The target is an antibiotic biosynthesis monooxygenase from Terriglobia.

Target sequence: MYGLIAKLTAVSGLRDELIKILEEGTRNMPGCRSYIVAKDAAEVNVVWVTEIWDSEASHQASLSLPAVKDAVGQAKPLVAGFERVAVTNPVGGVGFPSSD

Starting nanobody, numbered sequentially along the chain: QVQLVESGGGSVQAGGSLRLSCVASGDISSIGVMGWFRQAPGKEREGVAALILEIDLAYYADSVKGRFTVSLDNAKNTVYLQMNSLKPEDTALYYCAAQNKERISIKLTPKYDYWGQGTQVTVSA

Every structure and effect described here comes from computational prediction, and none has been measured.

With E102L and L108F, both in the nanobody's CDR3, predicted binding improves. E102 packs against the target's V87, and leucine keeps that contact, while position 108 makes no lasting contact with either side chain. An uncharged neighbour may suit valine better than a carboxylate does, but the two changes arrive together and neither can claim the gain. This mutant becomes the incumbent, the design against which the next is built and judged.

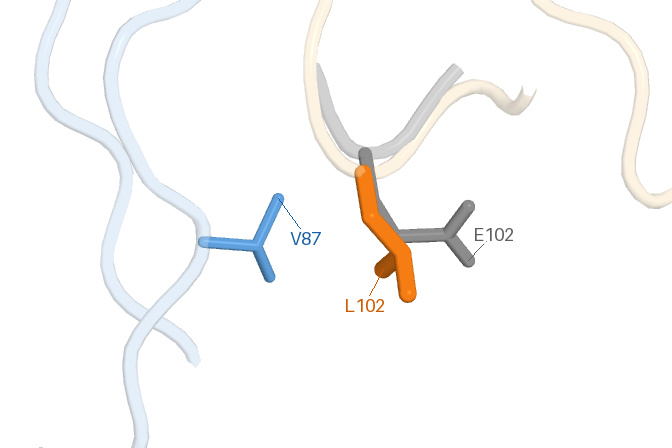
E102L beside target V87, with the old side chain in gray, the new one in orange and the target in blue. In every panel, a dashed line is a polar contact in that particular model; some don't hold up in repeat predictions, and the text doesn't count them.

Predicted affinity after I104P, also in CDR3, stands far below the incumbent's. I104 packs on F82 and R84 in a target strand and forms a main-chain hydrogen bond with R84. With proline, the nanobody cannot be placed with confidence. Proline has no amide hydrogen and restricts the backbone, so it probably fits poorly in a segment that pairs with a strand. I104 stays.

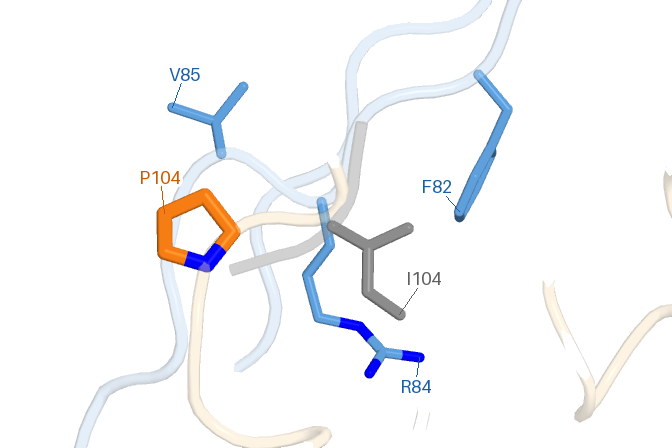
I104P with target F82, R84 and V85.

The modelled interface for E54P and Y59F, both in CDR2, is likely worse than the incumbent's. P54 still touches the target's L63 but gives up the glutamate's salt bridge to R84. F59 keeps the tyrosine's packing on target V79, A80 and G81 and adds F82, but without a hydroxyl it loses the hydrogen bonds to the backbone of V79 and G81. Either polar loss could explain the decline, and neither change is kept.

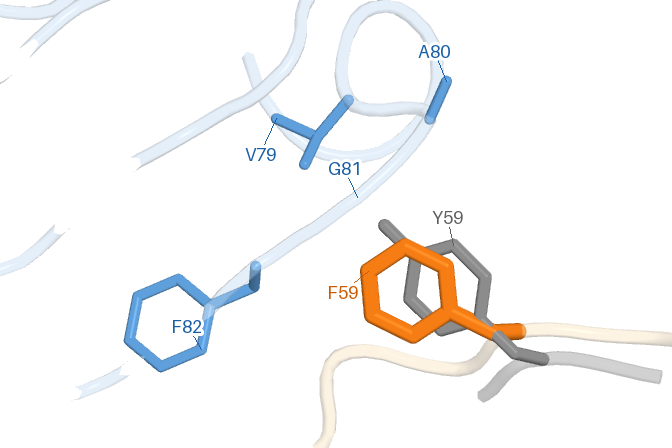
Y59F with target V79, A80, G81 and F82.

With I104D, predicted binding weakens sharply. No reliable complex emerges to replace the one in which isoleucine lies against target F82 and R84. One might expect aspartate to pair with the arginine, but the result suggests that this site needs nonpolar surface more than a complementary charge. The incumbent stands.

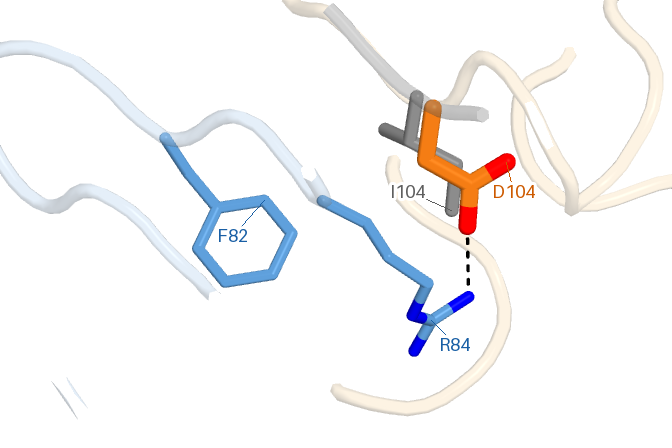
I104D with target F82 and R84.

Computed affinity after D56W, in CDR2, falls far below the incumbent's. The aspartate has a backbone hydrogen bond with K76, on a target helix, whereas the tryptophan mutant has no dependable binding mode. A bulky indole may be hard to accommodate here, and it also removes a negative charge near the lysine. D56 is retained.

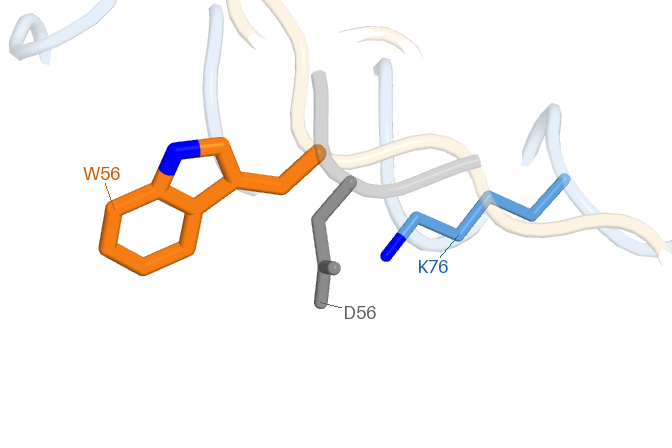
D56W with target K76.

For K101F and R103N in CDR3, the modelled interface is likely much worse than the incumbent's. K101 forms a salt bridge with the target's helical E56, and R103 hydrogen-bonds to the backbone of target V85. Once both are replaced, the docking becomes uncertain. Phenylalanine cannot pair with an acid, and asparagine may be too short to stand in for arginine, though their separate costs are unknown. Both basic residues stay.

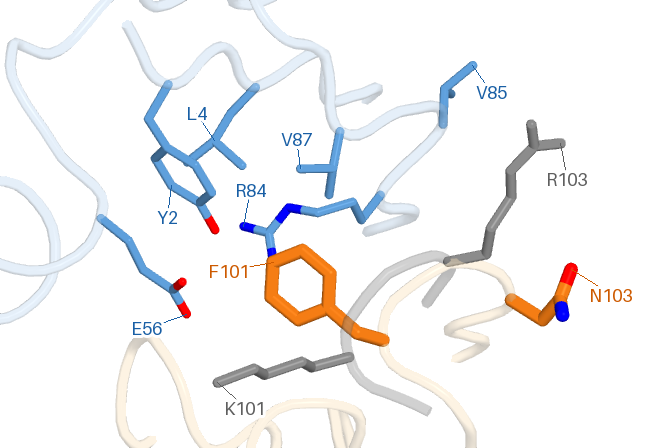
K101F and R103N with nearby target residues, including E56, R84, V85 and V87.

With I104F and I106T in CDR3, predicted binding improves greatly. F104 preserves the packing on target F82 and R84 and the main-chain bond to R84. Where I106 packed on target G81, T106 packs on F82, keeping the main-chain bond to that residue and adding another hydrogen bond to its backbone. Nearby, the nanobody's L102 gains a main-chain bond with V87, and S105 now touches E83.

The whole loop seems to lie more snugly along the target strand. A flat ring is a plausible partner for both phenylalanine and arginine, and threonine offers a hydroxyl while keeping isoleucine's strand-friendly branching. The credit belongs to the pair, which goes forward in the new incumbent.

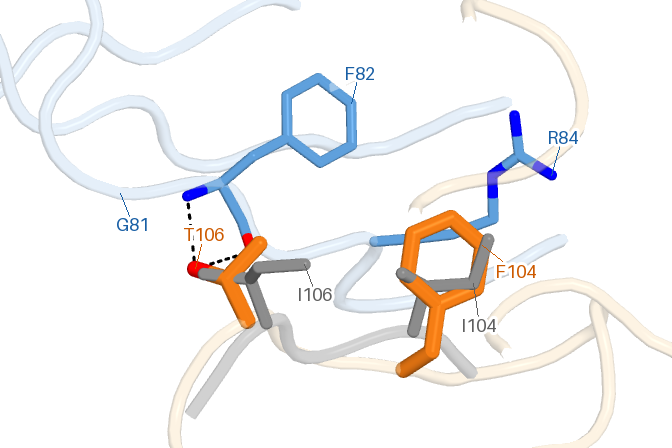
I104F and I106T with target G81, F82 and R84.

Predicted affinity after E54K and L102A stands far below the incumbent's. There is no trustworthy pose to inspect, but lysine puts a positive charge where E54 paired with target R84, and alanine leaves less side chain to cover target V87. Repulsion, lost packing or both could be responsible, and the mutant is set aside.

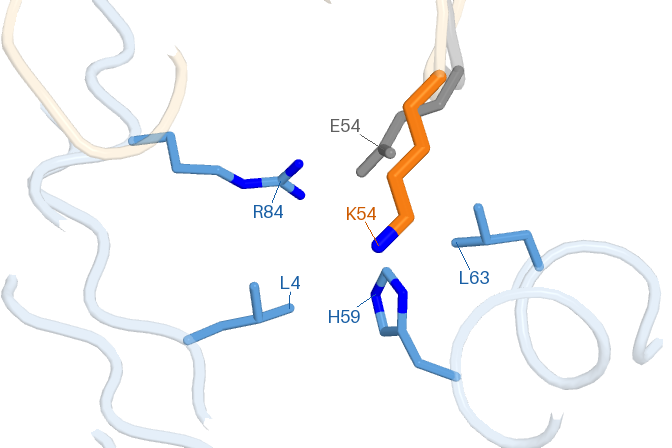
E54K laid onto the earlier design's pose, with target L4, H59, L63 and R84.

The modelled interface for D56E and L102M is likely about as good as the incumbent's. The nanobody's new glutamate keeps the backbone hydrogen bond with target K76, and methionine keeps both the packing and the main-chain bond with V87. Each change preserves the character of the original, one acidic and one hydrophobic. With nothing gained, the incumbent remains.

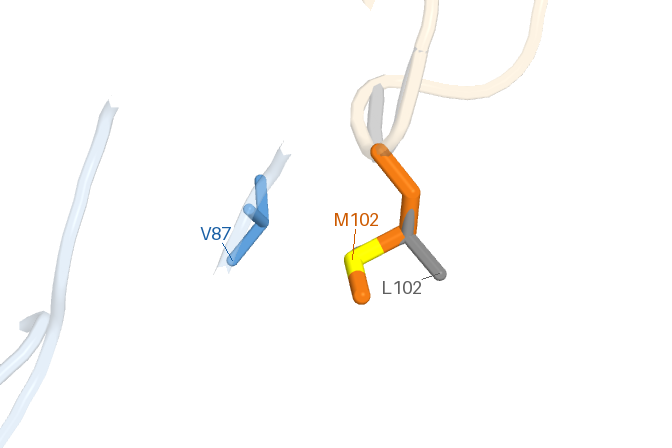
L102M with target V87.

With L57P in CDR2 and L102W in CDR3, predicted binding weakens. P57 still packs on target K76, and W102 retains both of leucine's interactions with V87. The difference shows at the nanobody's I55, which loses its backbone hydrogen bond to K76 and picks up packing on L63. That suggests proline shifts CDR2, although a cost from the large tryptophan cannot be excluded. Both leucines stay.

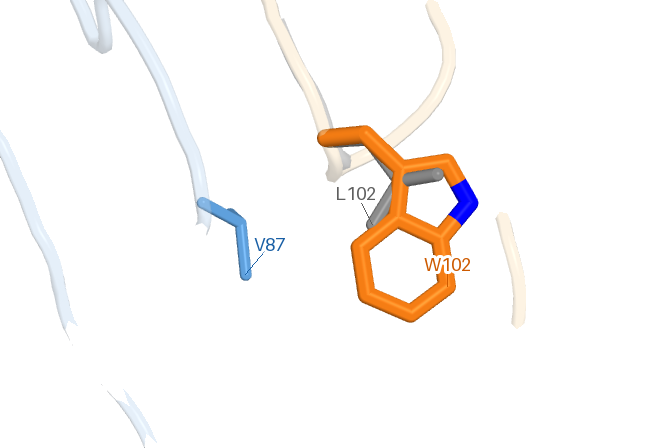
L102W with target V87.

Computed affinity after F104G and S105T lies far below the incumbent's. F104 rested on target F82 and R84, and S105 on E83, but the mutant finds no convincing placement. Glycine removes the ring entirely and loosens the backbone, which makes it the likelier culprit given the other results at 104. The milder serine-to-threonine change is not tested separately, and both are discarded.

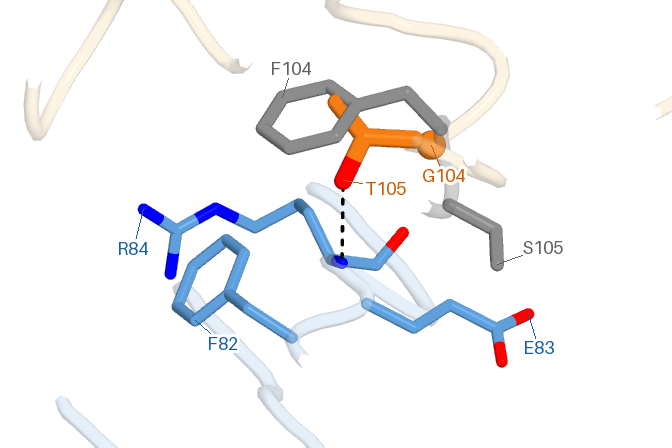
F104G and S105T with target F82, E83 and R84.

For D56E alone, the modelled interface is likely on a par with the incumbent's. The backbone hydrogen bond to target K76 persists, so an extra methylene seems to matter little. This also implies that L102M was roughly neutral in the earlier pair. The incumbent keeps its aspartate.

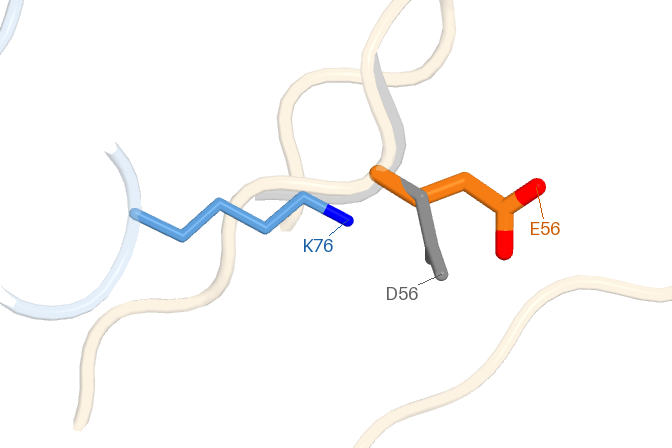
D56E with target K76.

With F104Y and S105F, predicted binding weakens greatly. Locally little differs: Y104 keeps its packing on target F82 and R84 and its main-chain bond, and F105 packs on E83. In CDR2, E54 even gains a hydrogen bond to target H59, I55 packs on F82, and D56 forms a salt bridge with K76.

CDR3, however, loses three hydrogen bonds to the target strand, from K101 to R84, R103 to V85 and T106 to F82. The added hydroxyl or the new bulk at 105 may push the loop out of position, and the gains in CDR2 apparently cannot compensate. Neither change is kept.

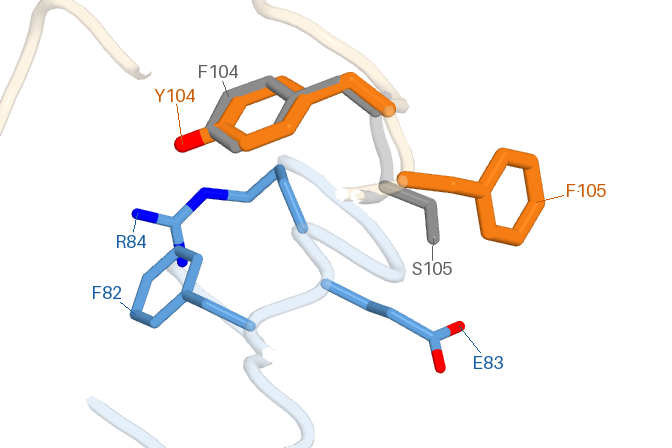
F104Y and S105F with target F82, E83 and R84.

Predicted affinity after D56E and L102Y stands about level with the incumbent's. The glutamate again holds the backbone bond to target K76. Tyrosine packs on V87 but loses the main-chain bond there, with no evident penalty. Since D56E is neutral alone, position 102 seems to accept a ring as well as an aliphatic chain. The incumbent is unchanged.

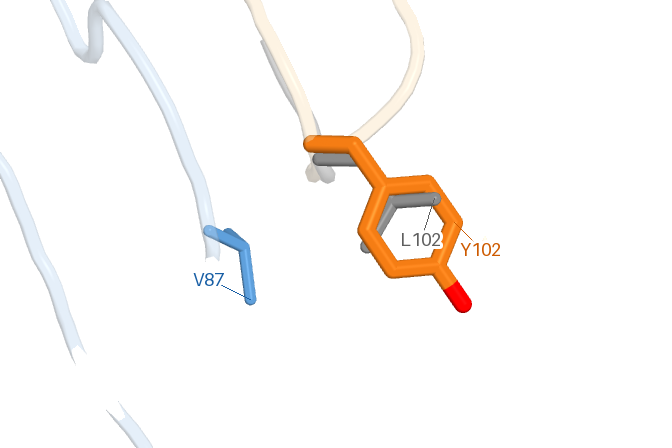
L102Y with target V87.

The modelled interface for E54N and L102P is likely far worse than the incumbent's. The nanobody no longer settles into a well-defined pose. Asparagine lacks the charge for a salt bridge with target R84, and proline may distort the backbone that runs past V87. Every mutant altering E54 has fared worse, but each carries a second change, so the importance of that bridge remains an inference. E54 and L102 stay.

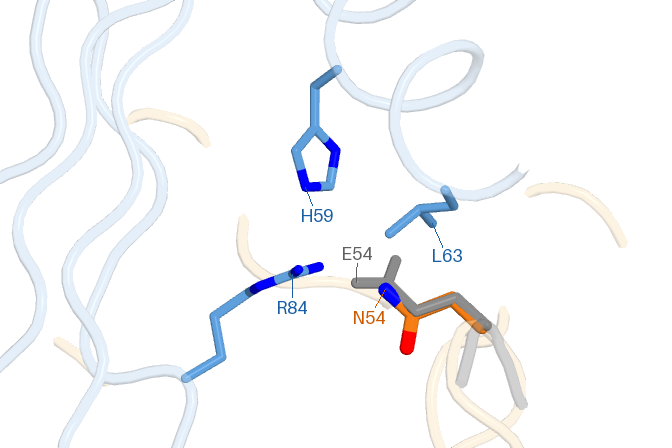
E54N laid onto the earlier design's pose, with target H59, L63 and R84.

With I52V in CDR2, predicted binding improves. Valine still packs on target F82, and the nanobody's L57 now reaches that ring too. Removing one methyl group may leave room for the loop to close around it. This change is made alone, so the gain is its own, and it is kept.

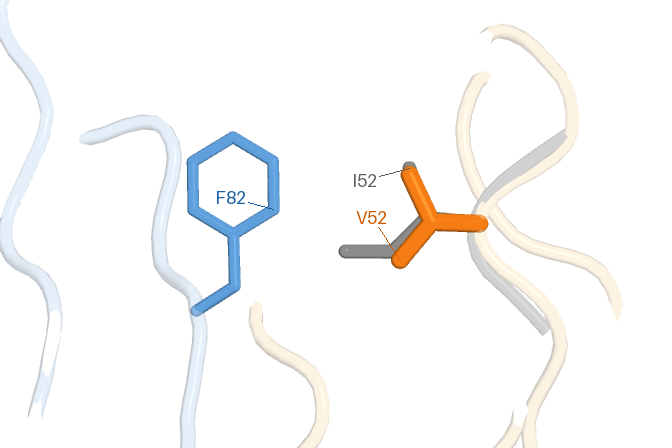
I52V with target F82.

That mutant is the best design overall, carrying I52V, E102L, I104F, I106T and L108F. Its modelled interface is confident, and it is predicted to bind far better than the starting nanobody.

Final sequence: QVQLVESGGGSVQAGGSLRLSCVASGDISSIGVMGWFRQAPGKEREGVAALVLEIDLAYYADSVKGRFTVSLDNAKNTVYLQMNSLKPEDTALYYCAAQNKLRFSTKFTPKYDYWGQGTQVTVSA

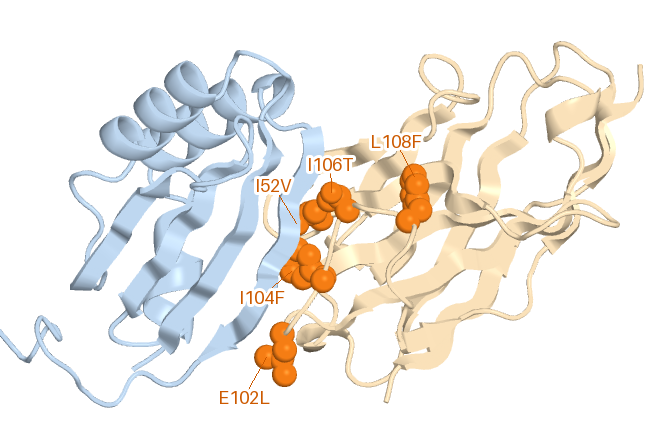
The final complex, with the target in pale blue, the nanobody in pale orange and the side chains that differ from the start as orange spheres.

The predictions favor a binder that lays CDR3 along the target strand from F82 to V87, with main-chain bonds from binder positions 102, 104 and 106. Position 104 wants a nonpolar side chain against target F82 and R84, and does best as phenylalanine together with threonine at 106. Position 102 takes leucine, methionine or tyrosine against V87. In CDR2, a compact valine at 52 joins L57 around the target's F82.

The favored designs also keep their polar partners: binder E54 for target R84, K101 for target E56, R103 and Y59 for the target backbone, and either acid at 56 beside K76. They avoid proline or aspartate at 104 and tryptophan at 56. From paired changes, and so with less certainty, the predictions also argue against glycine at 104, tyrosine there with a bulky 105, proline elsewhere in the contacting loops, and removing the charges at 54 and 101.